Q: The target is a Nudix hydrolase domain-containing protein from Clostridium gasigenes: MSKVISCSLIIKDDFNNVLIIQRKVKKGQPKVWSLLNREIKGKETIEKCLEKIAKDDLKGIVFNFTPFKEFTINENAINTSYTGIIKESIILHKDIIGSKWINKRVLDEYDFAKDNKEILLEFFESIK

The starting antibody Fv, numbered sequentially along its heavy (H:) and light (L:) chains, is: VH: EVQLVESGGGLVQPGGSLRLSCAASGFTISTYSMHWVRQAPGKGLEWVASIRLRYGSTYYADSVKGRFTISADTSKNTAYLQMNSLRAEDTAVYYCARGIYSNGDTADYWGQGTLVTVSS VL: DIQMTQSPSSLSASVGDRVTITCRASQSISDYLAWYQQKPGKAPKLLIYSASTLQSGVPSRFSGSRSGTDFTLTISSLQPEDFATYYCQQTFSTRLTFGQGTKVEIK

The predicted pose of the binder on its target:
Amino acid sequence: MSKVISCSLIIKDDFNNVLIIQRKVKKGQPKVWSLLNREIKGKETIEKCLEKIAKDDLKGIVFNFTPFKEFTINENAINTSYTGIIKESIILHKDIIGSKWINKRVLDEYDFAKDNKEILLEFFESIK
Amino acid sequence: EVQLVESGGGLVQPGGSLRLSCAASGFTISTYSMHWVRQAPGKGLEWVASIRLRYGSTYYADSVKGRFTISADTSKNTAYLQMNSLRAEDTAVYYCARGIYSNGDTADYWGQGTLVTVSS
Amino acid sequence: DIQMTQSPSSLSASVGDRVTITCRASQSISDYLAWYQQKPGKAPKLLIYSASTLQSGVPSRFSGSRSGTDFTLTISSLQPEDFATYYCQQTFSTRLTFGQGTKVEIK
């Protein structure tokens, strides 16, 4: 039976640019771009998982958490994605070694972690 | 004119295999999703598998996972469903359908269906 | 998987009647819901996508609406060609699911 095991957070600005990040990786692992994401720990709610992304990775508050879409990761695992906005300056966690705001036009210029490109394109196709 | 034509259905014994084809015309499949949806006699619609060709990602219903494989050949503009280890409960009309990302991946065009019968 | 519960399973109606079919999702699916019509021996036909958007070429007597996780297909004045089975489908998850269907029959 499929279970939601992780959250992705699409942080967008007023022009529907989306924040993507690169995390520090162990030697030998590929450096890829991704959305902000977090595994759901224990029995925490999706809301709590999203709030911890904001606190831990952005040292701040994300507003207007809105459900976007569920994506099957594998046989029994689902990633749920939400949109949100930031209203003030953020401080990225030290393990985040890069960040960019991107739009649809430059999406294909980046190498993404598994399934993250599909989430982003779905988002960009959903806006007018 | 958009058309989808399924083929490859037929009678097969339990444990057997079949490969369904969905030949597309009037559009190029490479930027769409392709879905397989089945309908057992007298029953409702059941989604079986999808391929999101822009990404190469595939998704399967639990009832067919590990037994069925969806694929596509963009040079032939054709989607496929490889069905292995067939069971009696797989007996159905199998439809292919085109999904459009901007419409939430809903199926705007459907083929006429091909019948698969799994019986001793 | 997201369960889609349709009601009623069947109904009888006369030409000119207002017909309402409902579909309830087992969780929030936003507006990612489609309605299909299927006539005997034919493939399904898309009527409505994104909960309330009418597919091109579909008569305006068809409409869709959403209230939370409850979705409604309405036929404002049933026509002879509308006797069919109707299915909802959620597309919020990449693992798609249909409702069980609602058969609309001649009274």
């Amino acid at each position: 039976m499929s279970k939601v095991i992780s959250c992705s957070l699409i942080i967008k600005d007023d022009f529907n640019n989306v924040l993507i990040i690169q995390r520090k990786v162990k030697k030998g692992q590929p450096k890829v771009w991704s959305l902000l994401n977090r595994e759901i720990k224990g029995k925490e709610t999706i809301e709590k998982c999203l709030e911890k992304i904001a606190k831990d990775d952005l040292k701040g508050i994300v507003f207007n958490f809105t459900p976007f879409k569920e994506f099957t990761i594998n046989e029994n695992a689902i990633n749920t994605s939400y949109t949100g906005i930031i209203k003030e300056s953020i401080i990225l966690h030290k393990d985040i070694i890069g960040s960019k705001w991107i739009n649809k036009r430059v999406l294909d210029e980046y190498d993404f972690a598994k399934d993250n490109k599909e989430i982003l394109l779905e988002f960009f196709e959903s806006i007018k | 004119e958009v058309q989808l034509v399924e083929s490859g259905g037929g009678l097969v014994q339990p444990g057997g295999s079949l490969r369904l084809s969905c030949a597309a015309s009037g559009f190029t499949i490479s930027t769409y999703s392709m879905h397989w949806v089945r309908q057992a006699p007298g029953k409702g619609l059941e989604w079986v598998a999808s391929i999101r060709l822009r990404y190469g990602s595939t998704y399967y219903a639990d009832s067919v996972k590990g037994r069925f494989t969806i694929s596509a050949d963009t040079s032939k503009n054709t989607a496929y469903l490889q069905m292995n280890s067939l069971r009696a409960e797989d007996t159905a009309v199998y439809y292919c359908a085109r999904g459009i990302y901007s419409n939430g991946d809903t199926a705007d065009y459907w083929g006429q269906g091909t019948l698969v019968t799994v019986s001793s | 998987d997201i369960q889609m519960t349709q009601s009623p399973s069947s109904l009888s109606a006369s030409v000119g009647d207002r017909v309402t079919i409902t579909c309830r999702a087992s969780q929030s699916i936003s507006d990612y819901l489609a309605w299909y019509q299927q006539k005997p021996g034919k493939a399904p036909k898309l009527l409505i996508y994104s909960a309330s958007t009418l597919q091109s070429g579909v008569p305006s007597r068809f409409s869709g609406s959403r209230s939370g996780t409850d979705f409604t297909l309405t036929i404002s004045s049933l026509q002879p060609e509308d006797f069919a089975t109707y299915y909802c489908q959620q597309t919020f998850s990449t693992r798609l699911t249909f409702g069980q269907g609602t058969k609309v029959e001649i009274k």

A: All structures and binding outcomes here are computed predictions, and none is a measurement.

Q: Claim: with H:Arg52 to Ile and L:Phe92 to Tyr, predicted binding stays about equal to the starting design's. True or false?

A: False; the variant is predicted to bind far worse, with no reliable pose. H:Arg52 forms salt bridges with the target's helical Glu118 and Glu122, which isoleucine cannot replace. L:Phe92 lies along the target strand from Pro67 to Glu70, where tyrosine adds a hydroxyl to accommodate. Either substitution could be responsible.

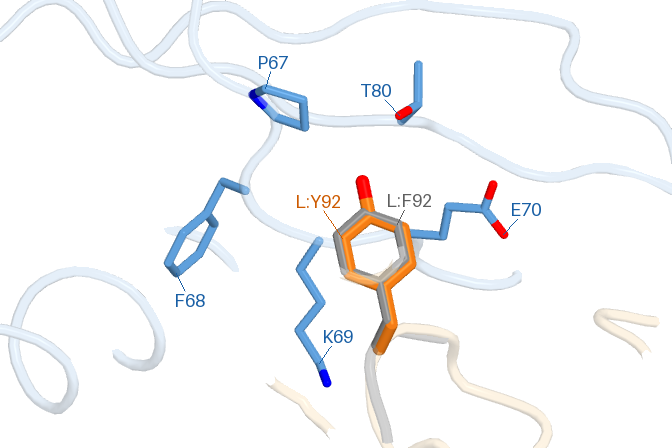
L:Phe92 to Tyr beside target Pro67 to Glu70, with the old side chain gray, the new one orange and target residues blue. Only one of the repeated predictions is pictured each time, with dashes for its possible hydrogen bonds; a bond that most other predictions lack is treated as absent in the text.

Q: What's the predicted binding verdict on H:Arg54 to Gln with H:Tyr59 to Gly?

A: Unfavorable: much weaker, with no dependable placement. H:Arg54, in CDR-H2, rests on target Leu121 and pairs with Glu125, while H:Tyr59 touches Thr72 and hydrogen-bonds to Glu118. Losing a charge and a whole side chain together probably removes too much support.

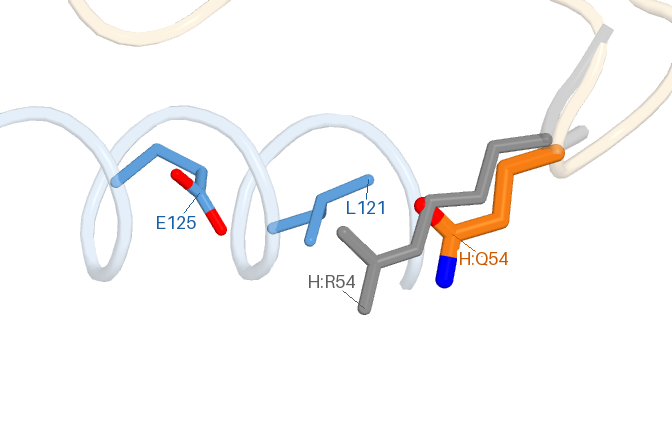
H:Arg54 to Gln near target Leu121 and Glu125.

Q: Is it true that L:Ser93 to Tyr would leave predicted binding unaffected?

A: No, it would drop sharply, and the pose becomes uncertain. This CDR-L3 serine only grazes target Lys69, Glu70 and Thr72, but both its neighbors make backbone hydrogen bonds to Glu70. A bulky ring may disturb that close fit.

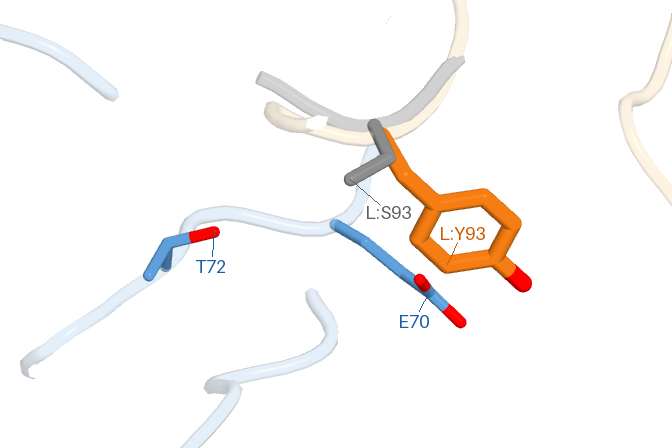
L:Ser93 to Tyr near target Glu70 and Thr72.

Q: True or false: compared with the current lead, H:Ser102 to Arg changes predicted binding very little.

A: True. Both serine and arginine at this CDR-H3 position just brush target Glu125. The added positive charge forms no salt bridge, so the starting design remains the current lead.

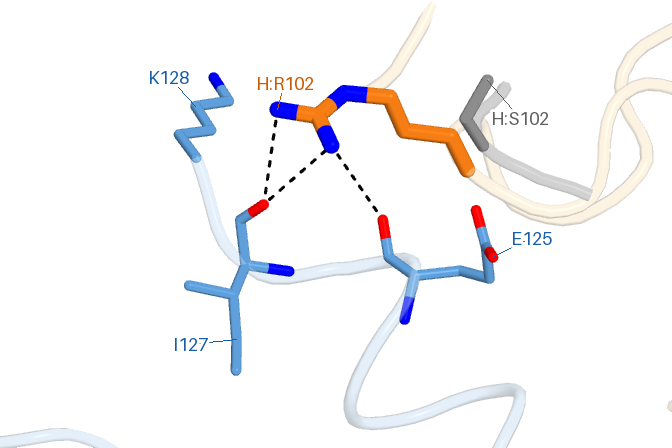
H:Ser102 to Arg near target Glu125, Ile127 and Lys128.

Q: Tell me if H:Tyr101 to Pro with L:Phe92 to Leu compromises predicted binding.

A: Yes, severely, and no trustworthy pose emerges. H:Tyr101 has only slight contact with target Glu122 and Glu125, but proline could reshape CDR-H3. Leucine gives up the flat ring that L:Phe92 lays against the target strand. The two effects cannot be separated.

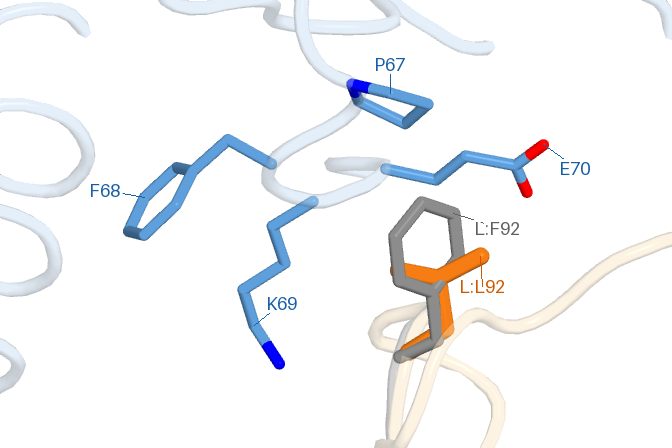
L:Phe92 to Leu beside target Pro67, Phe68, Lys69 and Glu70.

Q: Rank H:Arg54 to Phe plus H:Tyr55 to Lys against the current lead: which is predicted to bind more strongly?

A: The current lead, by far; the variant has no settled placement. Phenylalanine cannot keep the salt bridge from H:Arg54 to target Glu125. Lysine replaces a ring resting on Glu118 and Leu121 with a charge, which may suit the leucine poorly.

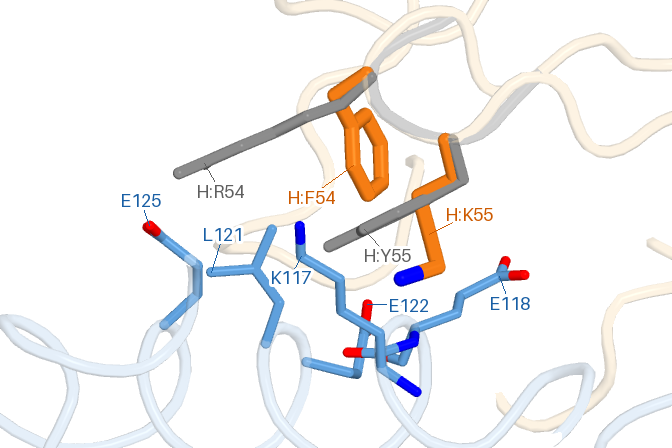
H:Arg54 to Phe and H:Tyr55 to Lys near target Lys117, Glu118, Leu121 and Glu125.

Q: Claim: the H:Tyr55 to Ile variant and the current lead have about equal predicted binding. True or false?

A: False; the variant is predicted to bind better and becomes the current lead. Isoleucine keeps the contacts with target Glu118 and Leu121 and adds Lys117. A compact, branched hydrophobic group seems to fit the nonpolar parts of these helical side chains better than the ring.

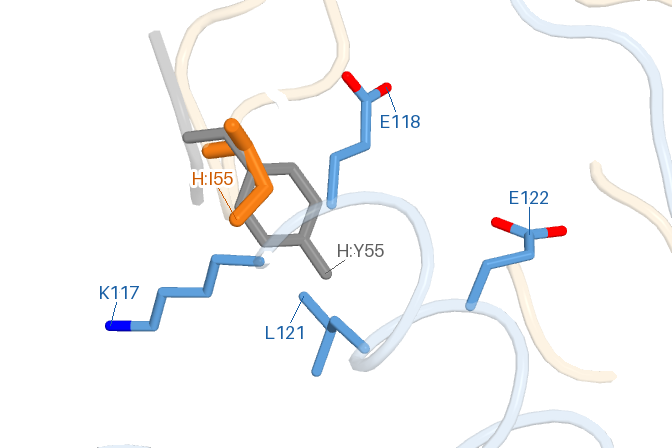
H:Tyr55 to Ile near target Lys117, Glu118 and Leu121.

Q: What's the predicted verdict on H:Tyr101 to Asp with L:Ser30 to Asp?

A: Unfavorable: far weaker binding, without a credible pose. In the current lead, H:Tyr101 leans on target Glu125, so aspartate there may be repelled. L:Ser30 merely skims Pro67, but its substitution could also contribute.

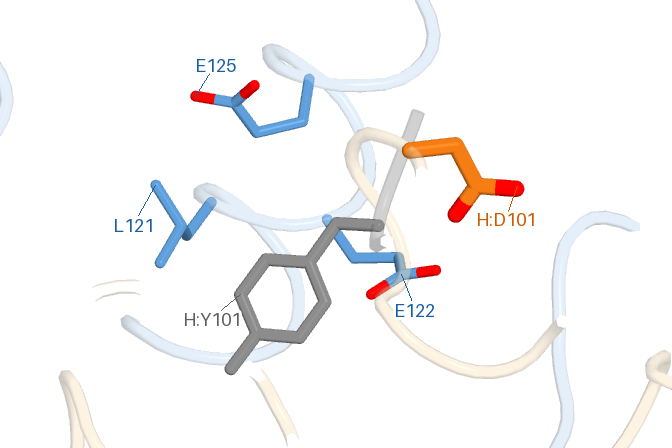
H:Tyr101 to Asp near target Leu121, Glu122 and Glu125.

Q: Is it true that H:Tyr101 to Asn with L:Tyr32 to Lys would leave predicted binding unaffected?

A: No, it would rise greatly, and both substitutions enter the current lead. Asparagine sits against target Glu125 as tyrosine does, without aspartate's negative charge. In CDR-L1, position 32 touches Phe68 only lightly with either residue. These unchanged contacts do not explain the gain, and neither substitution can claim it alone.

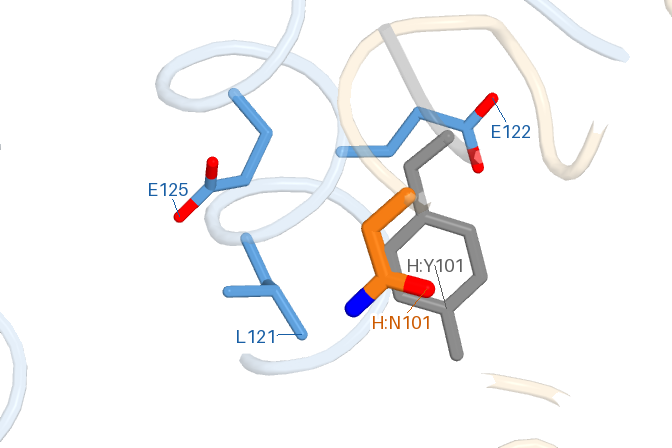
H:Tyr101 to Asn near target Leu121, Glu122 and Glu125.

Q: True or false: H:Ser57 to Arg with L:Lys replacing L:Arg95 changes predicted binding very little.

A: False; predicted binding improves, and this variant becomes the current lead. H:Arg57 lies against target Glu118, replacing serine's hydrogen bond. L:Arg95 to Lys reduces contact with Thr72 to a light touch, shared with Ser2 and Glu75.

Elsewhere, H:Ser102 gains hydrogen bonds to Glu125, and H:Asn103 gains one to the backbone of Glu118, while H:Ile55 loses Lys117 and Leu121. The benefit may come from CDR-H3 settling against the helix, though which substitution prompts that is unclear.

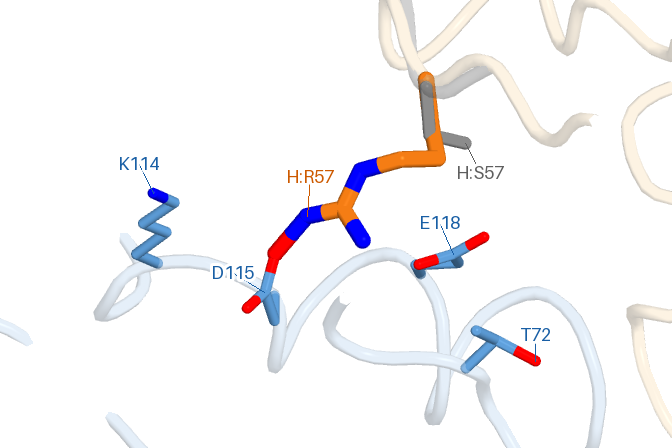
H:Ser57 to Arg near target Thr72, Asp115 and Glu118.

Q: Tell me if H:Arg54 to Ile with L:Ser93 to Gly compromises predicted binding.

A: Yes, heavily, leaving the placement in doubt. H:Arg54 now pairs with target Asp108 and still rests on Leu121, despite Lys117 nearby. Isoleucine cannot make that salt bridge, and glycine may loosen CDR-L3 beside the target strand.

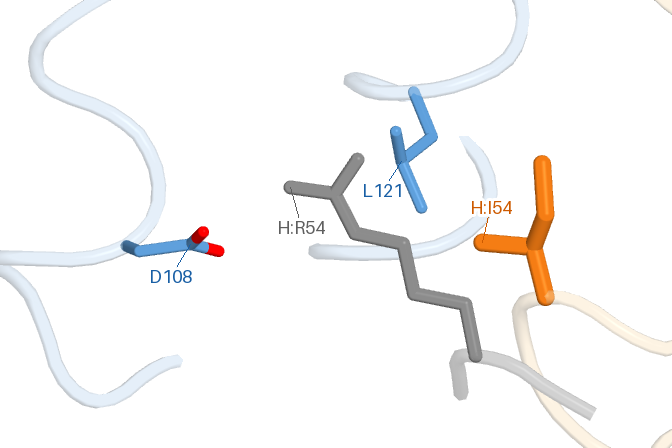
H:Arg54 to Ile near target Asp108 and Leu121.

Q: Rank H:Arg52 to Thr plus L:Thr91 to Arg against the current lead: which has stronger predicted binding?

A: The current lead, by a wide margin. H:Thr52 makes no lasting target contact, so the salt bridges to Glu118 and Glu122 disappear. L:Arg91 keeps the backbone hydrogen bond to Lys69, but the pose moves. H:Arg57 and H:Tyr59 stop resting on Glu118, and H:Ser102 loses its backbone bond to Glu125. The missing salt bridges are a plausible cause, though the larger L:Arg91 may contribute.

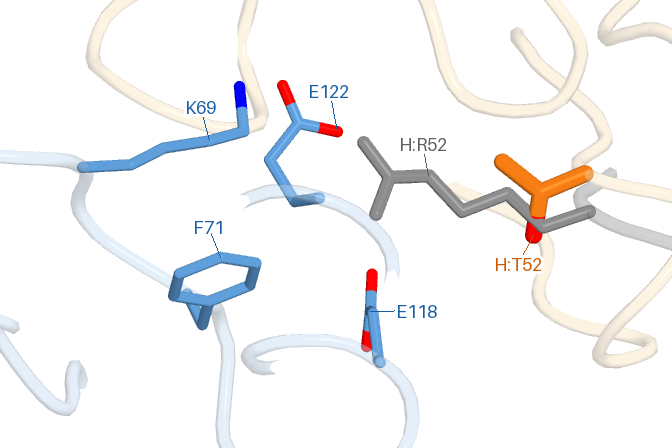
H:Arg52 to Thr near target Lys69, Glu118 and Glu122.

Q: Claim: H:Asn103 to Asp with L:Phe92 to Leu leaves predicted binding about equal. True or false?

A: False; the variant is predicted to bind far worse and cannot be placed reliably. H:Asn103 nestles against target Leu121 and hydrogen-bonds with Glu118, Glu122 and Glu125. Aspartate removes its side-chain donor and puts negative charge among glutamates. The L:Phe92 ring is also lost again, so the blame is uncertain.

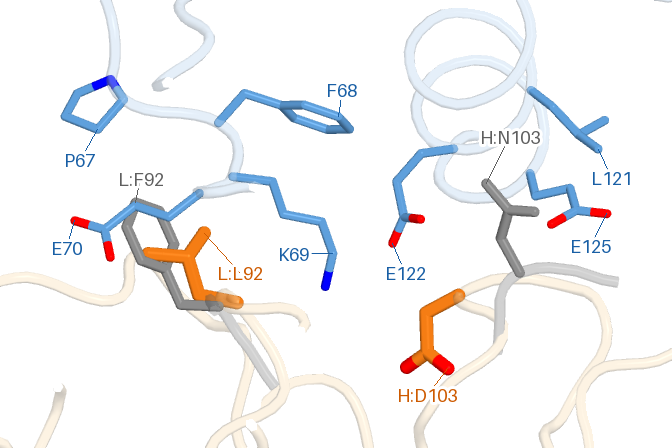
H:Asn103 to Asp and L:Phe92 to Leu with target Leu121, Glu122, Glu125 and Pro67 to Glu70.

Q: What's the predicted binding verdict on L:Ser93 to Tyr with L:Lys95 to Arg?

A: Unfavorable: much weaker. Both positions lose their light contacts around target Thr72, the binder shifts, and H:Tyr59 no longer leans on Glu118. Tyrosine is the likelier cause, since it is harmful alone in the earlier prediction and arginine simply restores the starting residue.

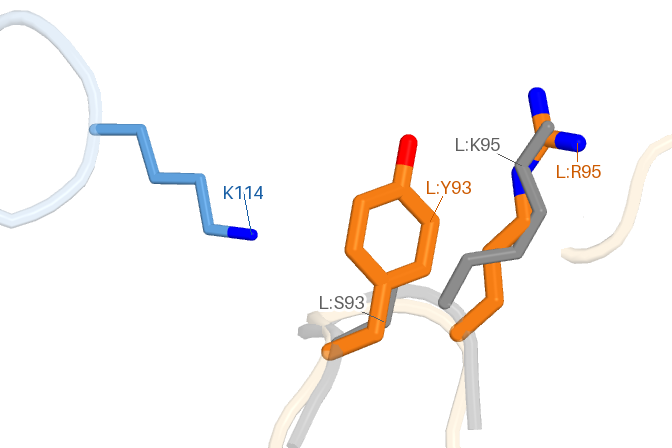
L:Ser93 to Tyr and L:Lys95 to Arg, with target Lys114 drawn.

Q: Which design comes out best overall?

A: The one carrying H:Tyr55 to Ile, H:Ser57 to Arg, H:Tyr101 to Asn, L:Tyr32 to Lys and L:Arg95 to Lys. It is predicted to bind far better than the start, with a confidently modelled interface: VH: EVQLVESGGGLVQPGGSLRLSCAASGFTISTYSMHWVRQAPGKGLEWVASIRLRIGRTYYADSVKGRFTISADTSKNTAYLQMNSLRAEDTAVYYCARGINSNGDTADYWGQGTLVTVSS VL: DIQMTQSPSSLSASVGDRVTITCRASQSISDKLAWYQQKPGKAPKLLIYSASTLQSGVPSRFSGSRSGTDFTLTISSLQPEDFATYYCQQTFSTKLTFGQGTKVEIK

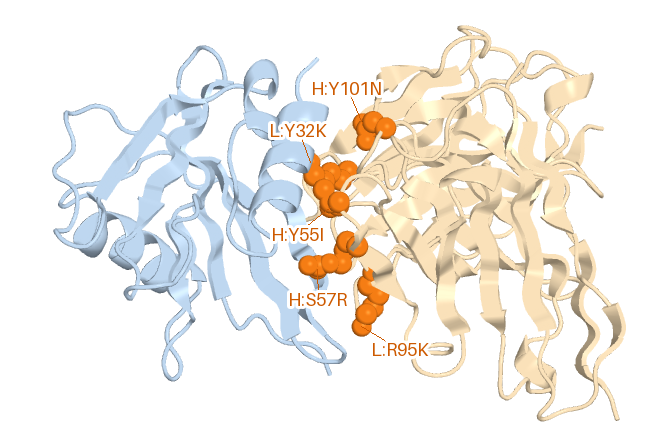
The final complex, with the target pale blue, the binder pale orange and side chains that differ from the start as orange spheres.

Q: What does this target want from a binder?

A: The predictions favor positive charges and hydrogen-bond donors facing its acidic helical surface. H:Arg52 pairs with Glu118 and Glu122, H:Arg54 pairs with Asp108, and H:Arg57 and H:Tyr59 lie against Glu118. Isoleucine is preferred over tyrosine at H:55. In CDR-H3, neutral polar H:Asn101, H:Ser102 and H:Asn103 meet Glu125, while H:Asp105 pairs with Lys69.

Along the target strand, they favor keeping the backbone hydrogen bonds from L:Thr91 to Lys69 and from L:Phe92 and L:Thr94 to Glu70, with phenylalanine's ring at L:92 and a small serine at L:93.

The clearest thing to avoid is tyrosine at L:93. The predictions also disfavor replacing H:Arg52, H:Arg54 or L:Phe92, or placing aspartate at H:101 or H:103, although each of those warnings rests on paired substitutions.